User: The target is hydroxymethylpyrimidine/phosphomethylpyrimidine kinase (thiD) from Aquifex aeolicus.

Target sequence: MIALSIAGFDNSGGAGTLADIRTFKHFGIYGVAVITALAVQNTQKVYEVFPIPPDVVKEELKAIFEDFPIKGVKIGMLANKEIAEVVYETLKSKKTNFIVLDPVFRSKSGRELLSEEGVEFLKSEFIKIVDLITPNVPEAEILCGEEIKSLEDVKNCAQKIYSLGAKSVLIKGGHLKGNYAIDILYDGKSFYEFKAPKIAGKTPRGTGCVYSSAILANYLRHKDLIKAIKTAKDFITEAIKNSKKLGKGYEIMDF

Starting nanobody, numbered sequentially: EVQLVESGGRLVRTGGSLRLSCAASGSTFSIYAMGWFRQAPGKEREVVAAISRSGGSTWHADFVKGRFTISRDNAKNTVYLQMNSLKPEDTAVYYCAADYEGYEWDYWGQGTQVTVSS

Predicted starting complex, target first:
């Protein structure tokens, strides 16, 4: 069972392709990667992000798909429209089992991780090949074009994102219920809730990357999206609790 | 990154009232859900109240329900905790925290001391 991570390279190992591959390995999935950007960073700061030339991304994709029977794809940081187009055109012509898009528009620190034109292309075309899209609340608002103020708004926004073409929509952390974060899945028919306690005192990088990669890995293992999300949410909750300050800044999930 | 600074902590008598403020800077405040936490000496930090990004949804712990009210003013980049009917057991350092992704509390203030005398 082989999965592909298409994301940026975080050289600190906390997020991006390194985190995705580590997550796949944890669940017994062989991971391969296509790098969309090189991030020069550590646990304290992102110094610079260098998008990979689109032609090189295309060559990476070609090399991987000609050799490996890719069963699932997790897509993270795309950087710009040109890279998003290359990825879209390649995946549109391939028959993989499951495509998870983590619509990473901005980093935790506020850095733009997909250009405005790239966001528009994602909403209008790319989303149509996606089996599961996993936005947080700010990302969901961008996708559905409306502010989320309530659980009803989360559900309405999920339905709007579904209507753009994604086969399922998981909005992460959209409703407060005690000290719990509640994720809402819309699969085109029903809504499902997934809850876990919010962790205090830990701020590791890469939680979105690890969560979406864990969902893909467990979907490939079980072929049951509800079970995959539940397993992944329990996993990410424990990984955050056990994260370590390995450098001078943010914690890293060491699993 | 958002930077959080709490203020308003002081000594108050049992039964008194106090309003805490947490000012945010450095990032767009409206993209964060906010919470108030407290930590008494020798105790674990515990969540007191939380509020959604827009302020449309709030939550309060049972031990403060009816006495404390969380609110926010996104135009002023500020979250508040109105504390009424204060008790000695409310004595703690109070922290505000911000949550971007919904899994953990990403950013924390340095805290403000609240002391409730008998």
């Amino acid at each position: 069972m082989i999965a592909l991570s298409i994301a940026g390279f975080d050289n600190s190992g906390g997020a991006g392709t390194l985190a995705d591959i580590r997550t796949f390995k944890h669940f017994g999935i062989y991971g391969v990667a296509v790098i969309t950007a090189l991030a020069v960073q550590n646990t304290q700061k992102v110094y610079e992000v260098f998008p990979i030339p689109p032609d090189v991304v295309k060559e990476e994709l070609k090399a991987i798909f000609e050799d490996f029977p890719i069963k699932g794809v997790k897509i993270g940081m795309l950087a710009n429209k040109e890279i998003a187009e290359v990825v879209y055109e390649t995946l549109k012509s391939k028959k993989t089992n499951f495509i998870v898009l983590d619509p990473v528009f901005r980093s935790k620190s506020g850095r733009e991780l997909l250009s405005e034109e790239g966001v528009e292309f994602l909403k209008s075309e790319f989303i149509k090949i996606v089996d599961l899209i996993t936005p947080n609340v700010p990302e969901a608002e961008i996708l559905c074009g409306e502010e989320i103020k309530s659980l009803e708004d989360v559900k309405n926004c999920a339905q709007k994102i579904y209507s753009l073409g994604a086969k399922s929509v998981l909005i992460k952390g959209g409703h407060l219920k005690g000290n719990y974060a509640i994720d809402i899945l819309y699969d085109g028919k029903s809504f499902y809730e997934f809850k876990a306690p919010k962790i205090a005192g830990k701020t590791p990088r890469g939680t979105g990357c690890v969560y979406s990669s864990a969902i893909l890995a467990n979907y490939l293992r079980h072929k049951d999206l509800i079970k995959a999300i539940k397993t992944a949410k329990d996993f990410i909750t424990e990984a955050i609790k056990n994260s370590k300050k390995l450098g001078k800044g943010y914690e890293i999930m060491d699993f | 990154e958002v930077q959080l600074v709490e203020s308003g902590g002081r000594l108050v008598r049992t039964g008194g009232s106090l309003r805490l403020s947490c000012a945010a800077s450095g990032s767009t405040f409206s993209i964060y859900a906010m919470g108030w936490f407290r930590q008494a000496p020798g105790k674990e930090r515990e969540v007191v109240a939380a509020i959604s990004r827009s302020g449309g949804s709030t939550w309060h712990a049972d031990f403060v329900k009816g006495r404390f009210t969380i609110s926010r003013d996104n135009a002023k980049n500020t979250v508040y905790l109105q504390m009424n009917s204060l008790k000695p057991e409310d004595t703690a350092v109070y922290y505000c925290a911000a949550d971007y992704e919904g899994y953990e509390w990403d950013y924390w203030g340095q805290g403000t001391q609240v002391t409730v005398s008998s």

All structures and binding effects discussed here are computed predictions rather than measurements.

What does I31M/W59T/E104L do to the nanobody?

Reply: Predicted binding is unchanged. With or without these edits, one in each CDR loop, the binder has no reliable placement on the target, so there are no contacts to compare. The starting design remains the parent.

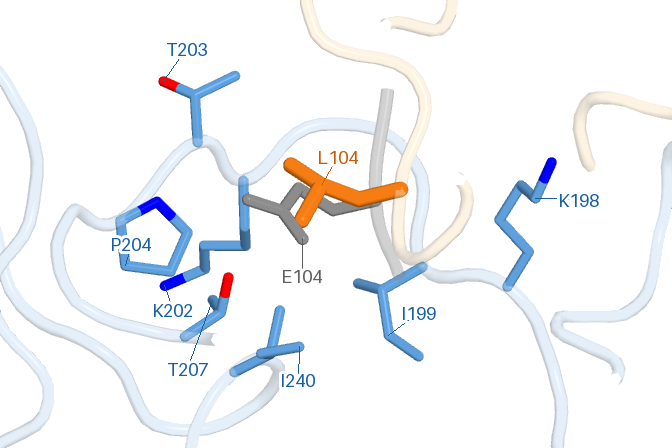
E104L near target K198, P204 and I240, with the old side chain gray, the new one orange and target residues blue. Each close-up shows one of several predicted models, with close polar atoms joined by dashes; the discussion ignores those that don't recur across predictions.

User: What about S52N/S54K/W105F?

Reply: Predicted binding is slightly stronger, and this becomes the parent. Its placement is still uncertain, so contacts cannot explain what the CDR2 edits or the smaller CDR3 ring contribute.

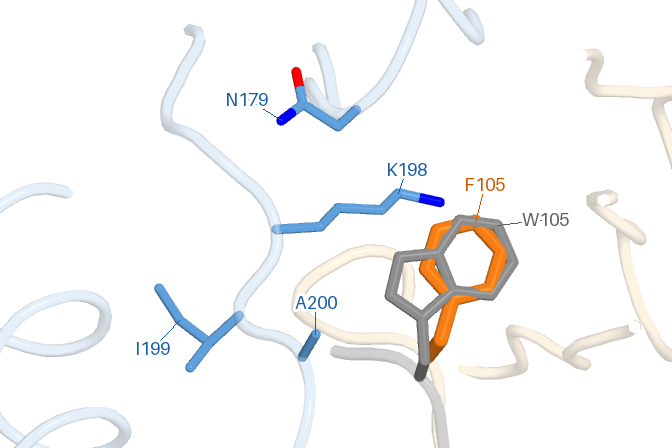
W105F near target K198, I199 and A200.

User: And W59D/Y100W/Y103D/Y107E?

Reply: Predicted binding stays about the same, and the parent is kept. Swapping three aromatics for acids and enlarging a fourth still yields no dependable complex.

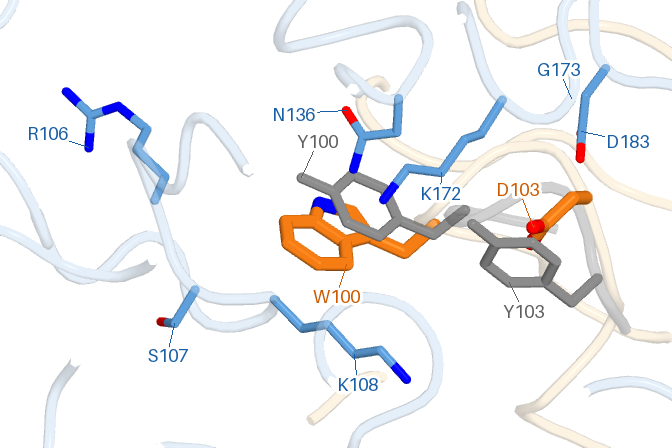
Y103D/Y100W near target R106, K108 and K172.

User: How does N52Y/K54S/E101S/Y103W fare?

Reply: Predicted binding is far stronger, giving a new parent with a defined interface. In CDR2, Y52 lies against target I148, K149, S150 and L176 and hydrogen-bonds to the backbone of G174 and L176. The restored S54 meets target E147 and K149.

In CDR3, W103 packs against target K172, A181, T207, Y211 and I236 and hydrogen-bonds to D183, while binder S101 only grazes the surface. The two rings plausibly anchor their loops, though no single edit can be credited.

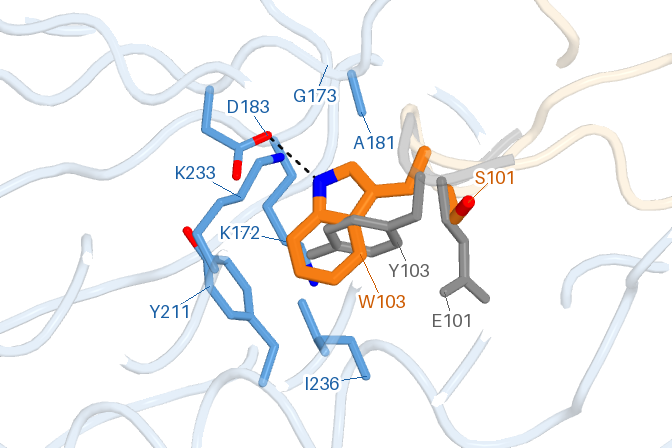
Y103W/E101S near target K172, D183 and Y211.

User: What follows from I31S/R53N/D99W/Y107Q?

Reply: Predicted binding is essentially unchanged, so the parent stays. Binder R53 and D99 give up salt bridges to target E141 and K198, leaving a hydrogen bond and packing, respectively. Position 107 loses its hydrogen bonds to the target's K108 and S109 backbone. New packing by binder W103 against target K233 and I240 may compensate.

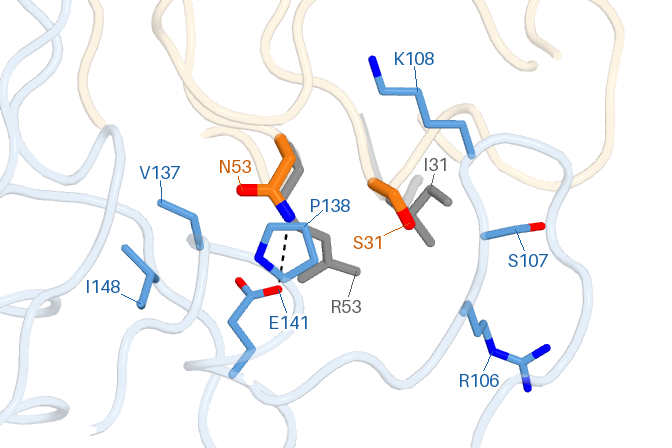
R53N/I31S near target R106, P138 and E141.

User: What does I31D/W103Y do?

Reply: It slightly reduces predicted binding and is not kept. In CDR1, I31 rests against target R106, whereas D31 only brushes P138. The smaller ring at 103 reaches target I240 but loses A181, I236 and the hydrogen bond to D183. Either edit could account for the drop.

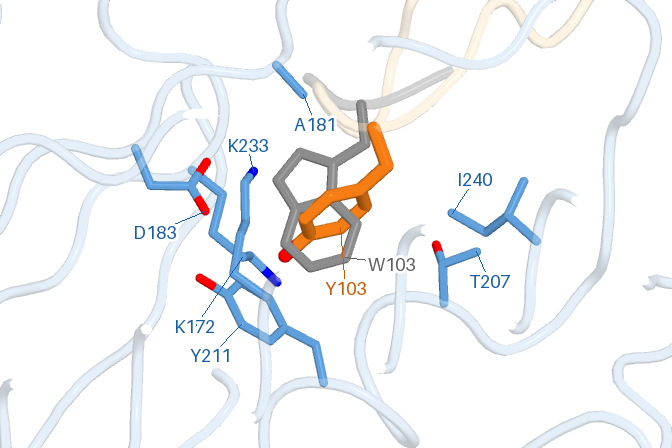
W103Y near target D183, Y211 and I240.

User: And Y32D/W59E/G102Q/D106W?

Reply: Predicted binding is far weaker, and the binder can no longer be placed reliably. In the parent, which stays, Y32 hydrogen-bonds to the backbone of target K108, binder D106 forms a salt bridge with that lysine, and W59 covers target L176, K177 and G178. Losing these may be costly, as may putting a side chain at binder G102.

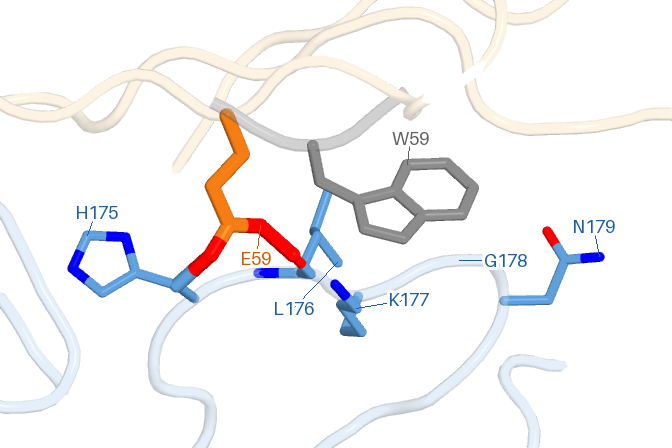
W59E near target L176, K177 and G178.

User: What happens with S27R/I31D/W103Y?

Reply: Predicted binding is slightly weaker, so the parent holds. Binder R27 trades serine's hydrogen bond to the target S109 backbone for one to G110, but sits near the similarly charged target R106. The outcome resembles I31D/W103Y alone, suggesting that the arginine adds little.

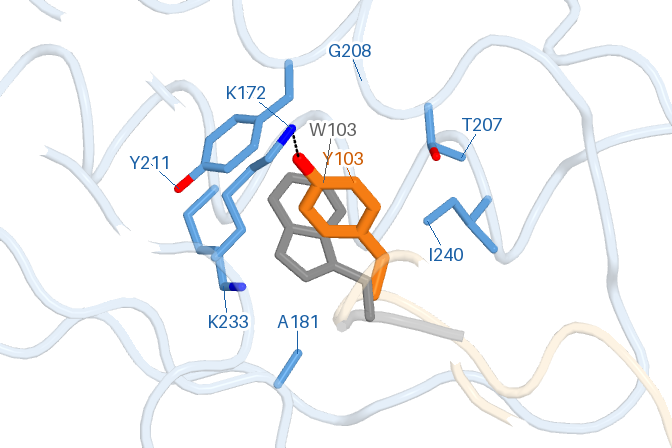
W103Y near target K172, Y211 and I240.

User: How about S27R/I31D/E104L?

Reply: This leaves predicted binding about level and is not carried forward. Like the glutamate before it, binder L104 only skims the target around P204, T207 and I240, so its hydrophobic surface seems largely unused here. Binder R27 again lies near target R106.

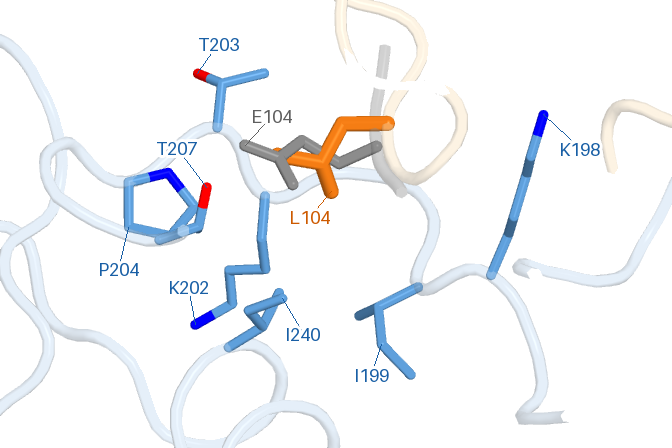
E104L near target P204, T207 and I240.

User: What about I31D/A50L/W103Y/E104L?

Reply: Predicted binding is improved, making this the parent. In CDR2, L50 reaches target K177 as well as L176, which alanine already contacts. Binder L104 now settles against target T203, P204 and I240, and Y103 hydrogen-bonds to target K172. Since I31D/W103Y alone is slightly unfavorable, the gain probably comes from the nonpolar packing of one or both leucines.

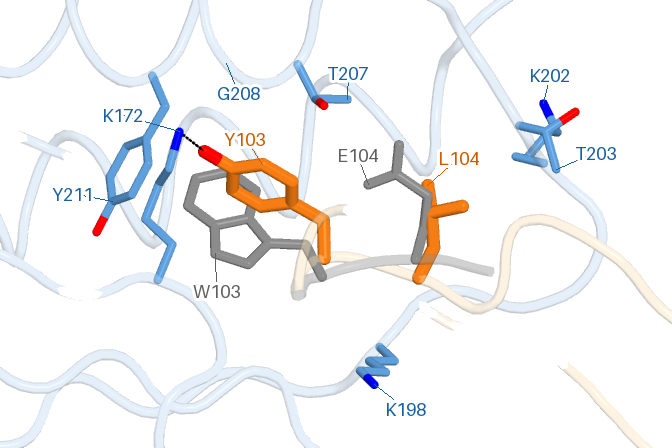
W103Y/E104L near target K172, T203 and Y211.

User: What does S27F/L50A do?

Reply: Predicted binding is greatly reduced, and the parent stays. Binder F27 finds no lasting contact, while A50 keeps target L176 but loses K177. Binder A33 also loses target L176, and Y52 loses target I148. This fits a role for L50 in supporting the surrounding packing, although S27F may share the blame.

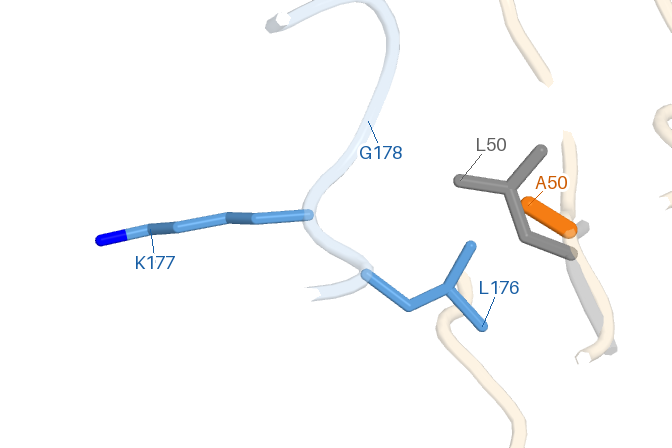
L50A near target L176, K177 and G178.

User: And Y103F/L104F?

Reply: Predicted binding is stronger, and both edits carry forward. Binder F103 gives up the hydrogen bond to target K172 but still packs there, and adds I236 and I240. Binder F104 retains leucine's contacts and adds target T207. This largely nonpolar patch appears to suit plain aromatic rings, though the two effects are not separated.

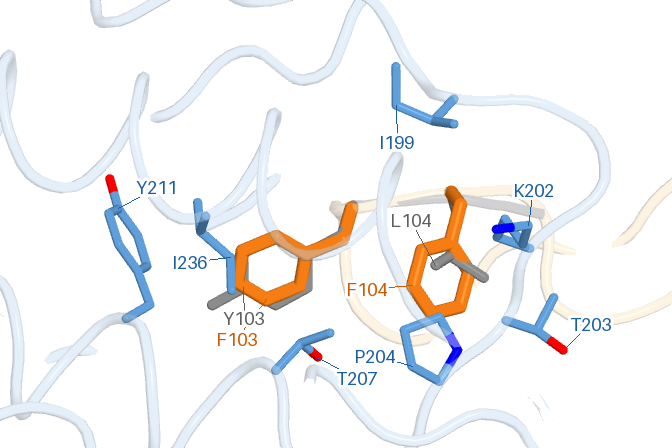
Y103F/L104F near target P204, T207, Y211 and I236.

User: How does T28R/S101E/F103Y compare?

Reply: Predicted binding is slightly reduced, so the parent is retained. Binder R28 hydrogen-bonds to the target backbone at S107 and K108 but brings positive charge close to R106. Binder E101 makes only glancing contact, as serine does, and Y103 loses packing against target K172 and I236. Repulsion or poorer packing could outweigh the new bonds.

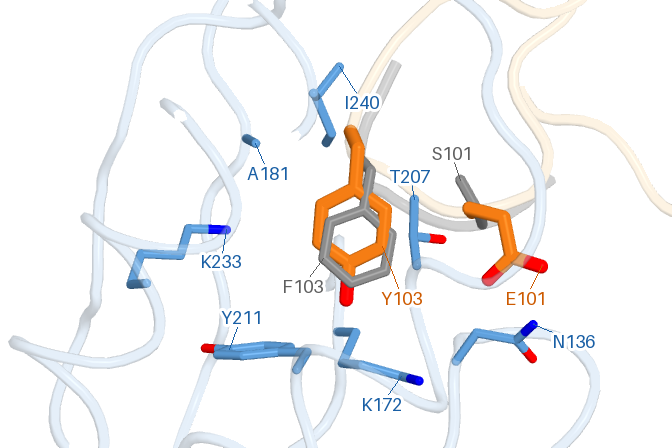
F103Y/S101E near target N136, K172 and Y211.

User: What about Y107H alone?

Reply: Predicted binding is unchanged, and the parent stays. In CDR3, Y107 only grazes target K108 and histidine makes no consistent contact, so this position seems to matter little here.

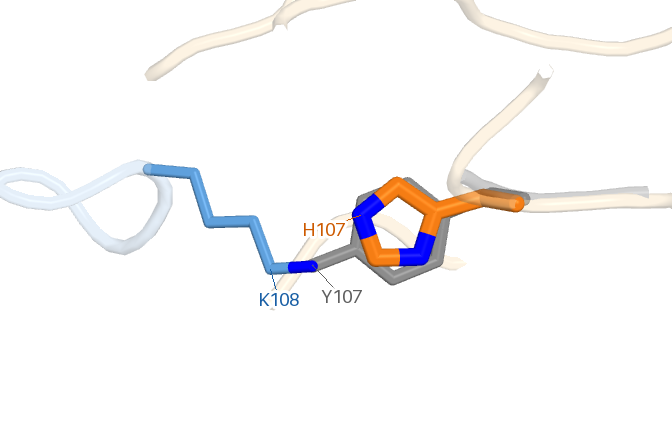
Y107H near target K108.

User: What comes of A98R/F103Y/F104L?

Reply: Predicted binding is much weaker, with no trustworthy placement, and the design is dropped. It removes both phenylalanines from the target patch around T207 and I240. Yet Y103 and L104 sit well in an earlier parent, which casts suspicion on A98R. Alanine there has no stable target contact, so a bulky charged replacement might act by disturbing the base of CDR3.

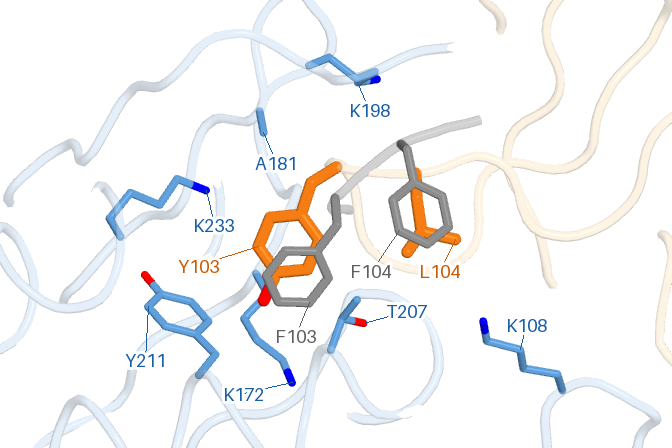
F103Y/F104L near target K172, T207 and Y211.

User: And S57E/Y107H?

Reply: Predicted binding is improved, and this becomes the parent. In CDR2, E57 keeps the backbone-to-backbone hydrogen bond with target K149 and the packing against S150. It also bonds to the target L151 backbone, replacing serine's other bond to K149. Because Y107H alone is neutral, S57E is the likely cause, perhaps through its longer reach.

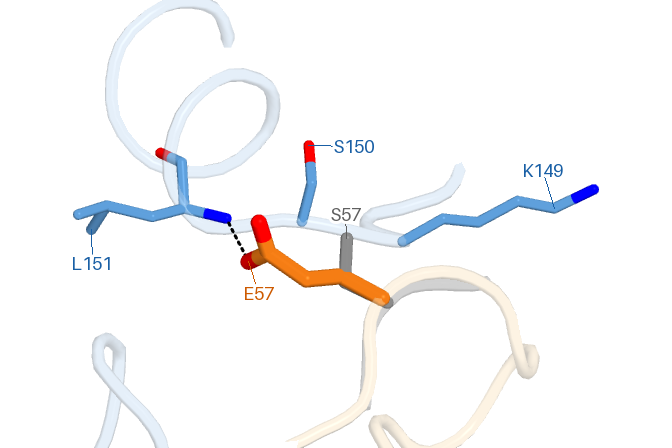
S57E near target K149, S150 and L151.

User: What does S27F/A33V/S101E do?

Reply: Predicted binding is far weaker, so the parent stands. No reliable complex remains to show why. Binder A33 sits against target L176 in the parent, where valine might crowd the fit, but S27F and S101E each appear in another unfavorable design too.

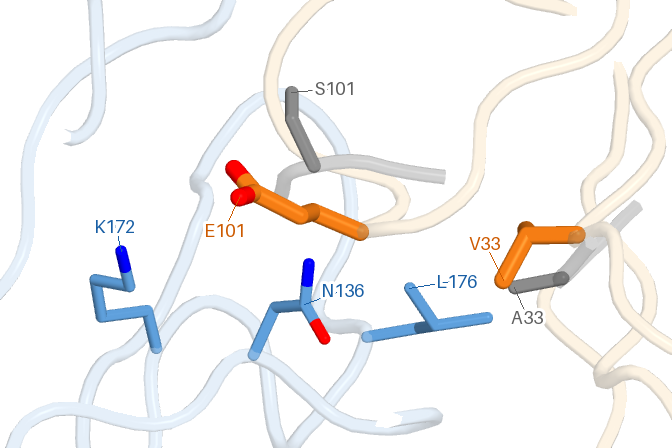
S101E/A33V near target N136, K172 and L176.

User: Which design is best overall?

Reply: The one that adds S57E/Y107H, whose predicted binding is far stronger than the start's and whose interface is confidently modelled. Altogether it carries I31D/A50L/S52Y/S57E/E101S/Y103F/E104F/W105F/Y107H.

Final sequence: EVQLVESGGRLVRTGGSLRLSCAASGSTFSDYAMGWFRQAPGKEREVVALIYRSGGETWHADFVKGRFTISRDNAKNTVYLQMNSLKPEDTAVYYCAADYSGFFFDHWGQGTQVTVSS

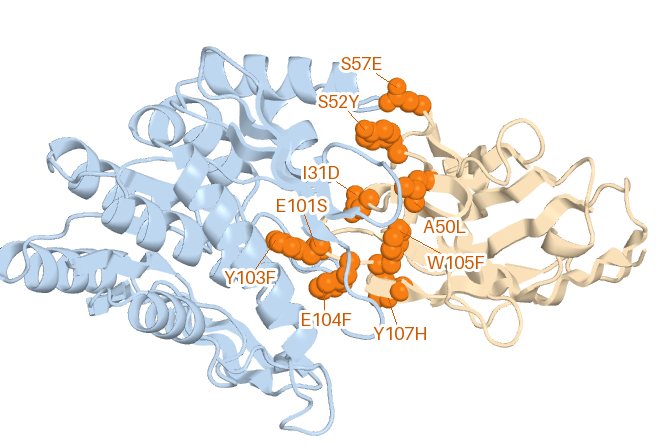
The final complex, with the target pale blue, the binder pale orange and side chains that differ from the start as orange spheres.

User: What does this target want from a binder?

Reply: The predictions favor two packed regions. In CDR3, phenylalanines at 103 and 104 cover target K172, P204, T207, Y211, I236 and I240. In CDR2, nonpolar L50 and aromatic Y52 and W59 engage the target loop around L176 and K177, while Y52 and E57 hydrogen-bond to its nearby backbone at L151. Binder R53, D99 and D106 add salt bridges to target E141, K198 and K108, although the first two appear replaceable.

The predictions also favor keeping binder positions 33, 98, 101 and 102 small, and retaining Y32, W59 and D106. They argue against shrinking L50 or introducing F27, and show no benefit from arginines near target R106. These cautions come from combined edits, so each remains an inference.